Student: A tryptophan sits among the charged side chains of a helical site on this target, an anti-sigma factor antagonist from Spirochaetota.
Target: MEYHIEERKDVIIIYCQERLDINSSWSLEEEVMEKIDKNFKYFVFEFTNTQYISSSGIRVIVSTHNKLKSRGGALYLANPSDSVRVILKLVELEGILNIVDSLETALNAINEKRK
Starting antibody Fv: VH: DVQLQESGPSLVKPSQTLSLTCSVTGDSITSSSWSWIRKFPGNRLEYMGFVDEWGDTYYNPSLKSRISITRDTSKNQYYLDLNSVTTEDTATYYCANYRKYYWGQGTLVTVSA VL: DIVLTQSPATLSVTPGNSVSLSCRASQSVNKFLHWYQQKSHESPRLLIKYASELESGIPSRFSGSGSGTDFTLSINSVETEDFGMYFCQQSAQPSTTFGGGTKLEIK

Modelled complex:
């Protein structure tokens, strides 16, 4: 129901809530910024349970993507639902963001990027 | 380094609009969120609101009917307008990065007849 | 709004002694509580972010602890440059708020 965070070595995995509304998006951004301050550069937003993303959620995703890219890292979006994919396609972000169909695909991609 | 500098009048009459400018150097105002904060006599701090990197704003509910925060990306400036001021609005006004890592020097604005 | 209550309002201390300042939130702010110092005629300066993370350039005699609703700023062996106002601030909600402050003064 609530989000939770898993740290695997140098990767932060955030298991997002069912809805990324204004309050949950604010919380997501605060968690991201705290981890960036601790020099984490690799993040996965796990969307298995996420069915809705507001405009606030989109802004946090884009901001996180850009901030990590500028620091030589990456953000991956894992397991987006059909409804989330439609939203990302509608705002023309599907080709820009790193969207993958599993957490393991995200972790593998991060491992290859570090080489 | 990011630097912020407030400018505007130091004296405003009651019922008028207080208008301040924050000039930002060392970073683009479209790359972060930028806020206004004020400190009353007696050392109480009040967060007023912010403008984000998309140009959207959030305002403290206590000020919502009177406050406007805008920006001009070509000048790398953002602005505070506070309408219908009273002597209760006398304070030192600060512009600040949303994360509060960078603050301006502050500007004292006195509201007096 | 989340109300942050700081205590004491004023704390008198002899340099060299250690002090603790309290900030209590009206509801959980998780770890999203930050501490600022403000000396006379200066802008606020960030000391501690996310409850316990020391900001770069801040002396190690400053430390923060707590989570949820109860937070403490500790100053080990207070120095004369430490006197001034101390504020806590929460960022757990878009409606961010500050505490009322604690004045640290020479005894």
């Amino acid at each position: 129901m609530e989000y939770h965070i898993e740290e695997r070595k140098d990767v932060i995995i955030i298991y997002c809530q069912e809805r990324l509304d204004i309050n949950s998006s604010w919380s997501l951004e605060e968690e991201v910024m705290e981890k960036i301050d601790k020099n984490f550069k690799y993040f996965v937003f796990e969307f298995t349970n996420t069915q809705y993303i507001s405009s606030s959620g989109i802004r946090v995703i884009v901001s996180t993507h850009n901030k990590l890219k500028s620091r030589g890292g990456a953000l991956y979006l894992a397991n987006p639902s059909d409804s989330v994919r439609v939203i990302l396609k509608l705002v023309e972000l599907e080709g820009i963001l790193n969207i993958v169909d599993s957490l393991e695909t995200a972790l593998n991609a991060i491992n290859e990027k570090r080489k | 380094d990011v630097q912020l500098q407030e400018s505007g009048p130091s004296l405003v009459k009651p019922s008028q609009t207080l208008s301040l400018t924050c000039s930002v150097t060392g970073d683009s105002i479209t790359s972060s969120s930028w806020s206004w904060i004020r400190k009353f006599p007696g050392n109480r701090l009040e967060y007023m609101g912010f403008v984000d990197e998309w140009g959207d704003t959030y305002y403290n509910p206590s000020l919502k009917s009177r406050i406007s925060i805008t920006r001009d990306t070509s000048k790398n400036q953002y602005y505070l307008d506070l309408n219908s001021v009273t002597t209760e609005d006398t304070a030192t006004y600060y512009c600040a990065n949303y994360r509060k890592y960078y603050w301006g020097q502050g500007t004292l604005v006195t509201v007096s007849a | 709004d989340i109300v942050l209550t700081q205590s004491p309002a004023t704390l008198s201390v002899t340099p060299g002694n250690s002090v603790s300042l309290s900030c209590r939130a009206s509801q959980s702010v998780n770890k999203f509580l930050h501490w600022y110092q403000q000396k006379s005629h200066e802008s606020p300066r960030l000391l501690i972010k996310y409850a316990s993370e020391l900001e770069s350039g801040i002396p190690s005699r400053f430390s923060g602890s707590g989570s949820g609703t109860d937070f403490t700023l500790s100053i080990n062996s207070v120095e004369t440059e430490d006197f001034g106002m101390y504020f806590c601030q929460q960022s757990a909600q878009p409606s961010t708020t500050f505490g009322g402050g604690t004045k640290l003064e020479i005894k």
How do they meet?

Tutor: These structures and outcomes are computed predictions, with no binding measurements behind them. Numbering is sequential along each chain, and residues not marked heavy or light are the target's. That tryptophan, Trp26, lies against heavy Phe50, heavy Tyr98 and light Pro94. Glu30, Glu34 and Asp37 form an acidic stripe, while Arg59 pairs with heavy Asp52 and Asp56. Our template is always the best design so far.

Student: How does heavy p.Arg99Ile + light p.Tyr50Gly compare with the starting template?

Tutor: It probably underperforms badly. Heavy Arg99 in CDR-H3 offers a salt bridge to Glu30, and light Tyr50 in CDR-L2 rests against Glu34. With that charge and ring gone, no reliable pose emerges.

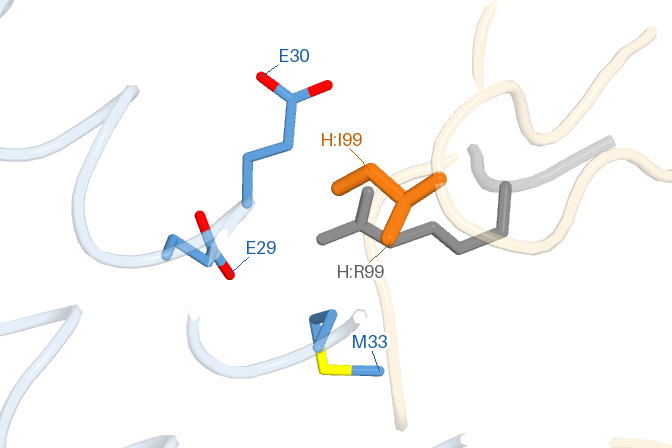
Heavy p.Arg99Ile near Glu30 and Met33, with the old side chain gray, the new orange and target residues blue. The close-ups each come from a single predicted structure, whose polar contacts are dashed; some don't hold up in repeat predictions, and the text doesn't count them.

Student: I can only afford gains. Does heavy p.Ser33His + light p.Glu53Gln qualify?

Tutor: It qualifies; predicted binding rises, making this the template. Heavy His33 in CDR-H1 reaches Trp26, which serine did not. Light Gln53 replaces likely repulsion from Glu34 and Asp37 with a hydrogen bond to Glu34. Either could be responsible.

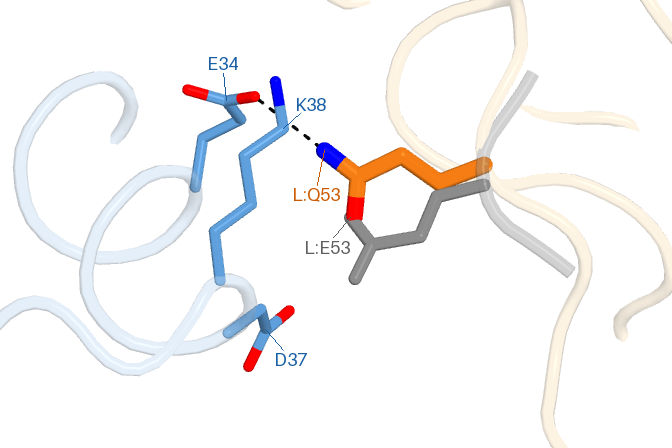
Light p.Glu53Gln near Glu34, Asp37 and Lys38.

Student: Give me a verdict on heavy p.His33Asp + heavy p.Arg99Trp.

Tutor: Decline, predicted to be steep, with no dependable pose. Heavy Arg99 only grazes Glu30 and Met33 in this template, but the edits remove histidine's Trp26 contact and make the binder more negative, plausibly a poor match here.

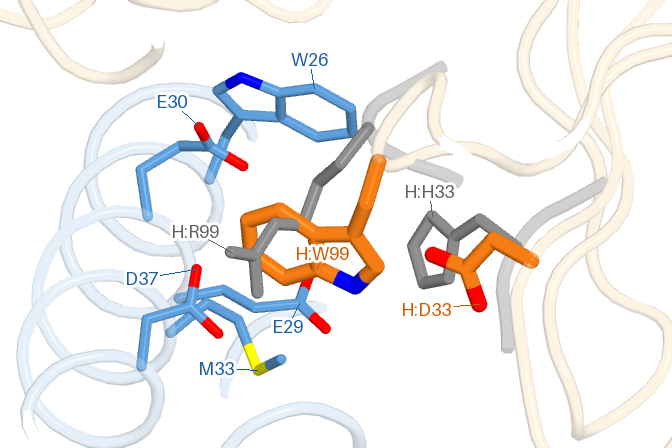
Heavy p.His33Asp + heavy p.Arg99Trp laid onto the earlier pose, near Trp26, Glu30 and Met33.

Student: True or false: heavy p.Asp56Asn + light p.Ser91Asn binds less tightly.

Tutor: True, as modelled. Light Asn91 in CDR-L3 keeps serine's hydrogen bonds to Trp26 and Glu30. Neutral heavy Asn56 in CDR-H2 loses the Arg59 salt bridge, the likelier cause.

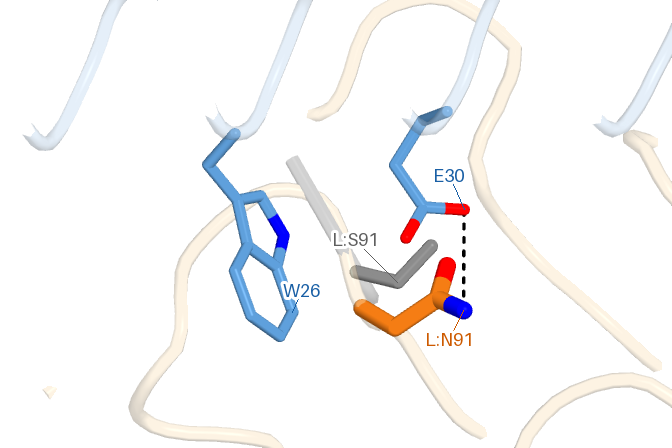
Light p.Ser91Asn near Trp26 and Glu30.

Student: Does heavy p.Tyr98Leu + light p.Lys49Arg favour binding?

Tutor: It is predicted neither to help nor to hurt. Heavy Leu98 lets go of Trp26, while light Arg49, in the framework, preserves the Asp37 salt bridge and adds packing. These may cancel.

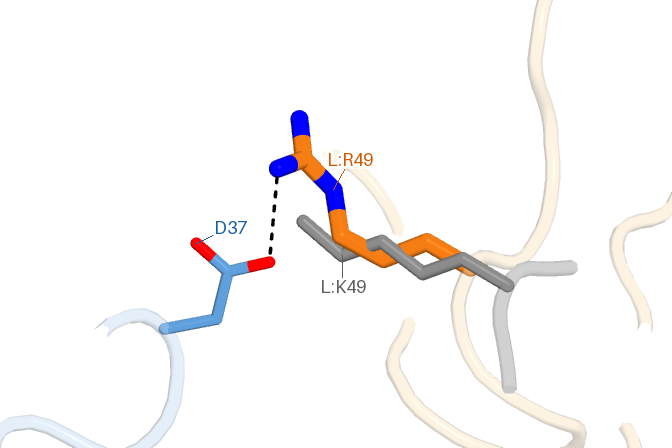
Light p.Lys49Arg near Asp37.

Student: Is heavy p.Tyr98Arg + heavy p.Arg99Trp an improvement or a regression?

Tutor: A predicted improvement, and our new template. Heavy Arg98 retains the Trp26 contact and adds salt bridges to Glu29 and Glu30, despite nearby Arg59. Heavy Trp99 settles against Glu29 and Met33. Its earlier setback therefore probably reflects heavy Asp33 or the missing arginine.

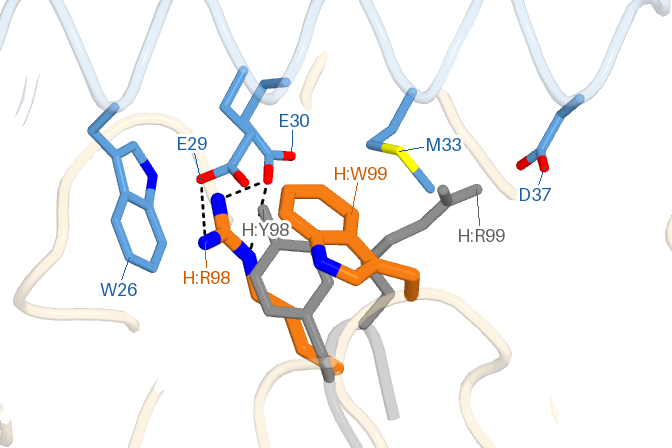
Heavy p.Tyr98Arg + heavy p.Arg99Trp near Trp26, Glu29, Glu30 and Met33.

Student: Evaluate heavy p.Arg98Ile + light p.Asn30Tyr + light p.Ser91Arg.

Tutor: It probably falls short of the template. Heavy Ile98 gives up Trp26 and both salt bridges. Light Tyr30 in CDR-L1 trades a Tyr3 hydrogen bond for packing on Met1 and Glu2. Light Arg91 pairs with Glu30, apparently without compensating.

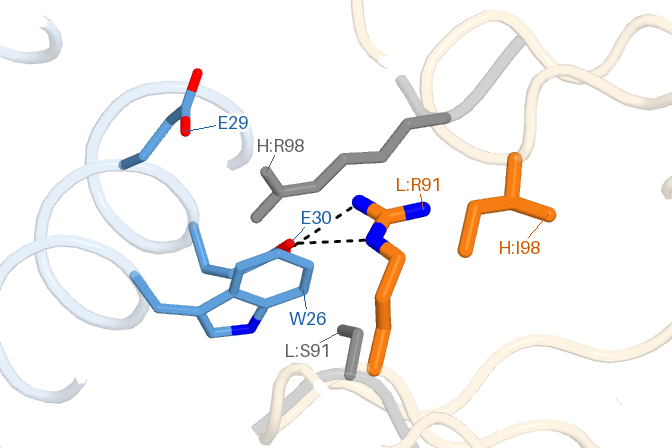
Heavy p.Arg98Ile + light p.Ser91Arg near Trp26, Glu29 and Glu30.

Student: Does light p.Lys31Gln + light p.Tyr50Phe earn a place in my budget?

Tutor: No; predicted binding is flat. Light Gln31 exchanges salt bridges with Glu31 and Glu34 for a hydrogen bond to Glu31, but escapes Lys35's like charge. Light Phe50 spreads across Glu30, Glu31 and Glu34, so the hydroxyl seems dispensable.

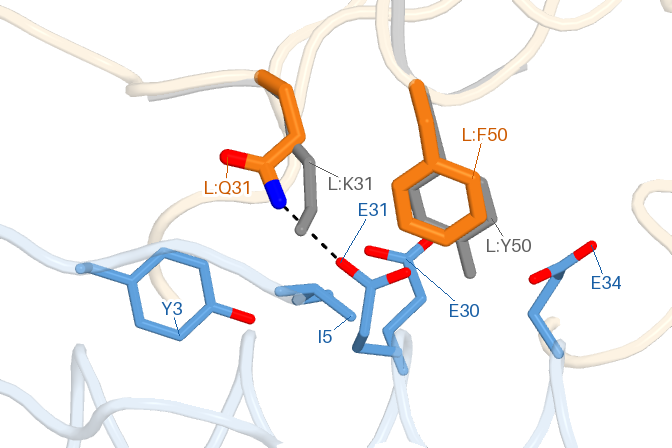
Light p.Lys31Gln + light p.Tyr50Phe near Glu30, Glu31 and Glu34, with the old binder laid onto the new pose.

Student: A verdict on heavy p.Arg98Met + light p.Tyr50Val?

Tutor: Decline, by prediction. Light Val50 still touches Glu34, but heavy Met98 finds no lasting partner. Length without charge seems unable to replace arginine.

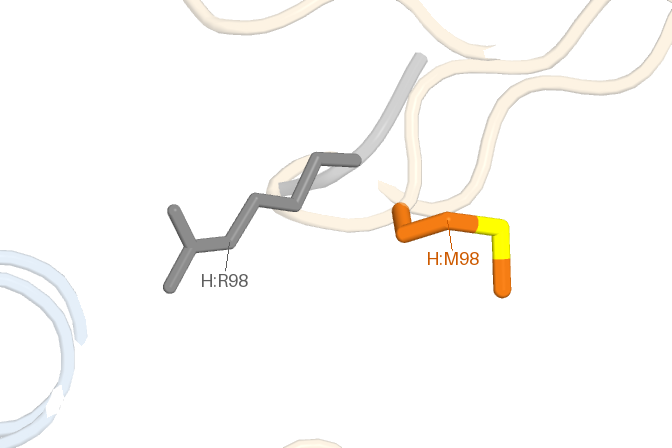
Heavy p.Arg98Met, with the old binder laid onto the new pose and no target residue close enough to draw.

Student: True or false: heavy p.Phe50Ile + light p.Ser91Asn weakens binding.

Tutor: False; computed binding is roughly equal. Heavy Ile50 in CDR-H2 still meets Trp26, so a ring may be optional there. Light Asn91 keeps its hydrogen bonds and adds contact with Trp26 and Glu30, without net benefit.

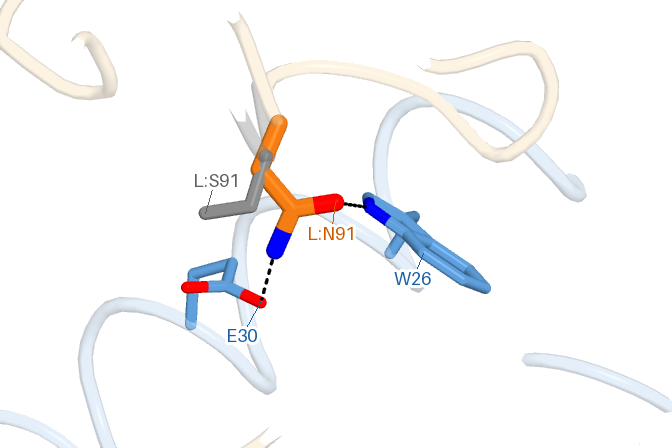
Light p.Ser91Asn near Trp26 and Glu30.

Student: Comment on heavy p.Glu53Arg + light p.Asn30Phe.

Tutor: It is expected to disfavour binding. In this template, heavy Glu53 in CDR-H2 pairs with Arg59 and Lys67 and hydrogen-bonds to Ser63. Arginine merely brushes Ser63, its charge probably unsuited to this basic patch. Light Phe30 also swaps the Tyr3 hydrogen bond for contact with Glu2.

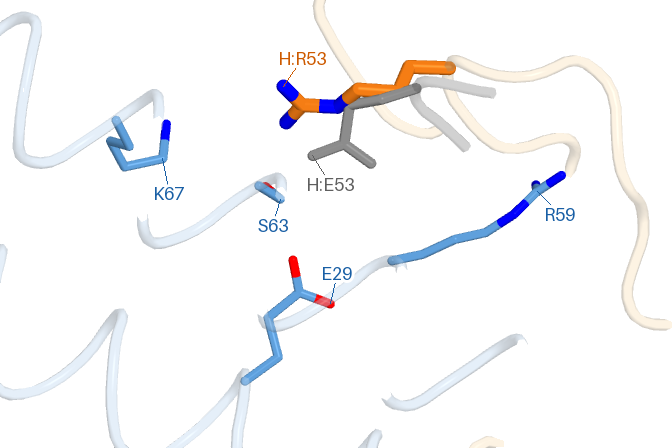
Heavy p.Glu53Arg near Arg59, Ser63 and Lys67.

Student: Improvement or regression for heavy p.Asp52Ser + light p.Phe32Ser?

Tutor: A large predicted regression. Heavy Ser52 loses the Arg59 salt bridge, and light Ser32 in CDR-L1 offers only a hydrogen bond to Glu30 where a ring covered Glu30 and Glu31. Both losses may matter.

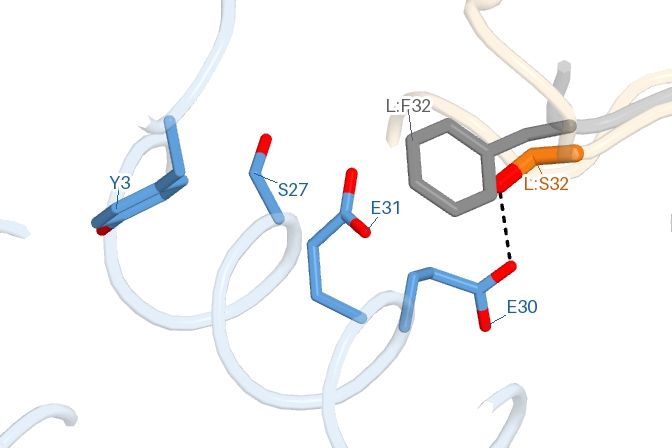
Light p.Phe32Ser near Glu30 and Glu31.

Student: How does heavy p.Arg98Tyr + light p.Gln53Glu compare?

Tutor: These reversions probably underperform. Heavy Tyr98 touches Trp26 and hydrogen-bonds to Glu30 but cannot form salt bridges. Light Glu53 gains one with Lys38, yet again crowds the negative Glu34 and Asp37.

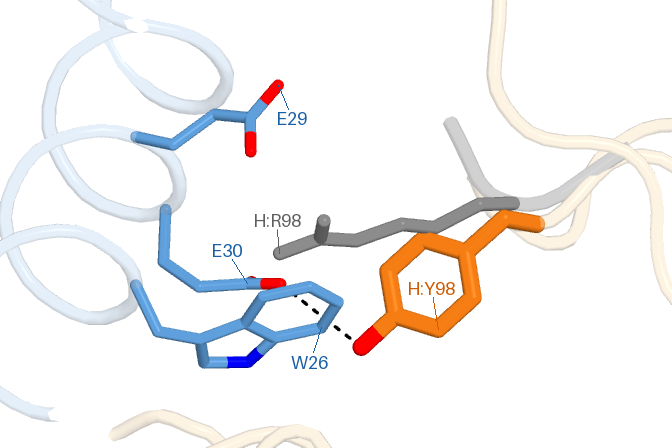
Heavy p.Arg98Tyr near Trp26, Glu29 and Glu30.

Student: Does heavy p.Phe50Met + light p.Tyr50Pro qualify for my budget?

Tutor: No; predicted binding drops sharply. Heavy Met50 still touches Trp26 and light Pro50 still touches Glu34, so their contacts do not explain it. Proline may distort CDR-L2.

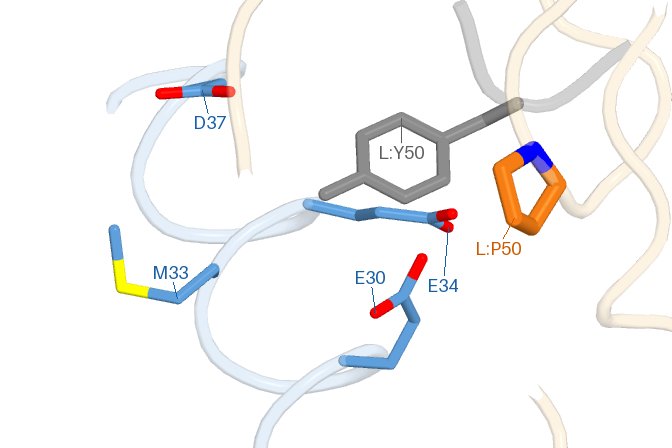
Light p.Tyr50Pro near Met33, Glu34 and Asp37.

Student: And a verdict on heavy p.Arg98Gly + light p.Tyr50Asp?

Tutor: Decline, the model predicts. Glycine abandons heavy Arg98's packing and salt bridges, while light Asp50 replaces a ring with negative charge beside Glu30 and Glu34, probably repelling them.

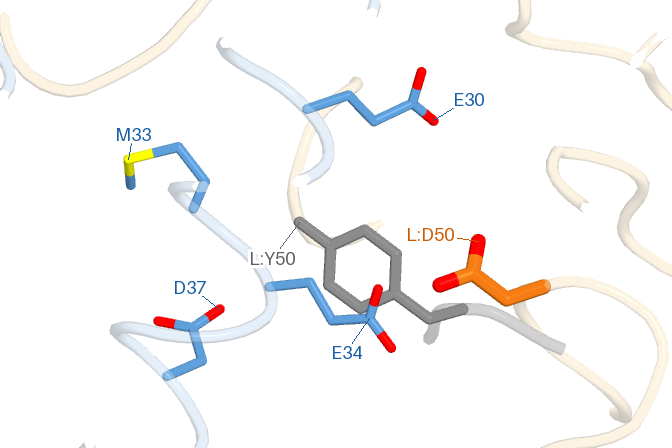
Light p.Tyr50Asp near Glu30 and Glu34.

Student: True or false: light p.Phe32Ala + light p.Tyr50His binds less tightly.

Tutor: True, in the prediction. Light His50 keeps Glu34 and adds a hydrogen bond to Asp37, but light Ala32 scarcely reaches Glu30. As with serine, losing that ring looks costly.

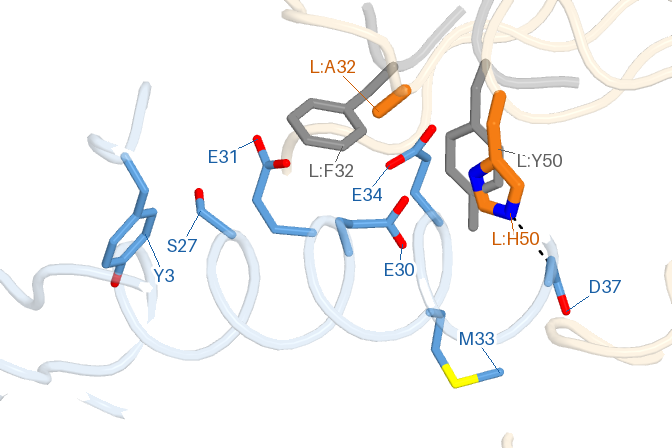
Light p.Phe32Ala + light p.Tyr50His near Glu30, Glu31, Glu34 and Asp37.

Student: Does heavy p.Ser32Asp + heavy p.Glu53Asp + light p.Gln53Thr favour binding?

Tutor: It is predicted to, and becomes the template. Shorter heavy Asp53 keeps Arg59 and Ser63 and loses Lys67, but avoids Glu29's like charge. Heavy Asp32, like serine, has no stable contact. Light Thr53 gives up Glu34 and Lys38 and just skims Asp37. The contacts only partly explain the gain.

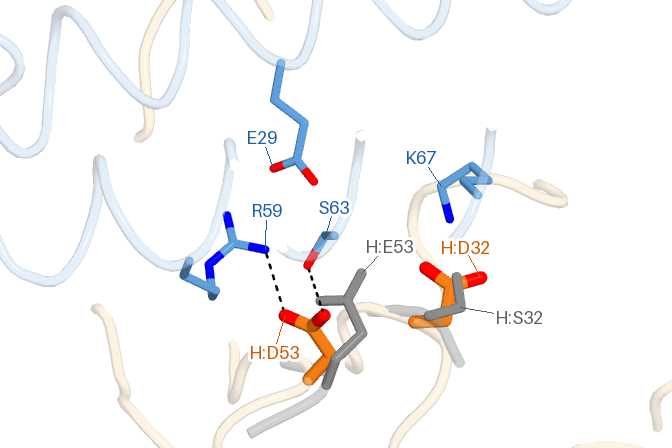
Heavy p.Ser32Asp + heavy p.Glu53Asp near Glu29, Arg59, Ser63 and Lys67.

Student: Which design is best overall?

Tutor: That last candidate, predicted to far outperform the start, with a confidently modelled interface. It carries heavy Asp32, His33, Asp53, Arg98 and Trp99, plus light Thr53.
Final design: VH: DVQLQESGPSLVKPSQTLSLTCSVTGDSITSDHWSWIRKFPGNRLEYMGFVDDWGDTYYNPSLKSRISITRDTSKNQYYLDLNSVTTEDTATYYCANRWKYYWGQGTLVTVSA VL: DIVLTQSPATLSVTPGNSVSLSCRASQSVNKFLHWYQQKSHESPRLLIKYASTLESGIPSRFSGSGSGTDFTLSINSVETEDFGMYFCQQSAQPSTTFGGGTKLEIK

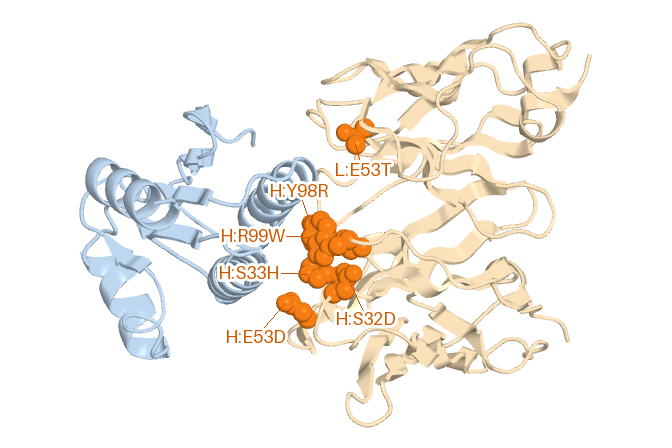
The final complex, target pale blue and binder pale orange, with side chains that differ from the start as orange spheres.

Student: So what does this target want?

Tutor: The predictions favour packing around Trp26 and charge matched to each patch, though edits always came in groups, so individual roles are inferred. Heavy 98 suits arginine, which spans Trp26, Glu29 and Glu30, with heavy Trp99 against Met33. Heavy 50 suits a hydrophobic side chain on Trp26. Arg59 calls for acids at heavy 52 and 53, alongside heavy Trp54 on Ile58 and Val62. The acidic stripe favours rings at light 32 and 50, a positive charge at light 49, a hydrogen-bonding group at light 91 and a neutral residue at light 53. Avoid shrinking those rings, uncharged replacements for heavy Arg98, acids facing Glu30 or Glu34, and positive charge at heavy 53.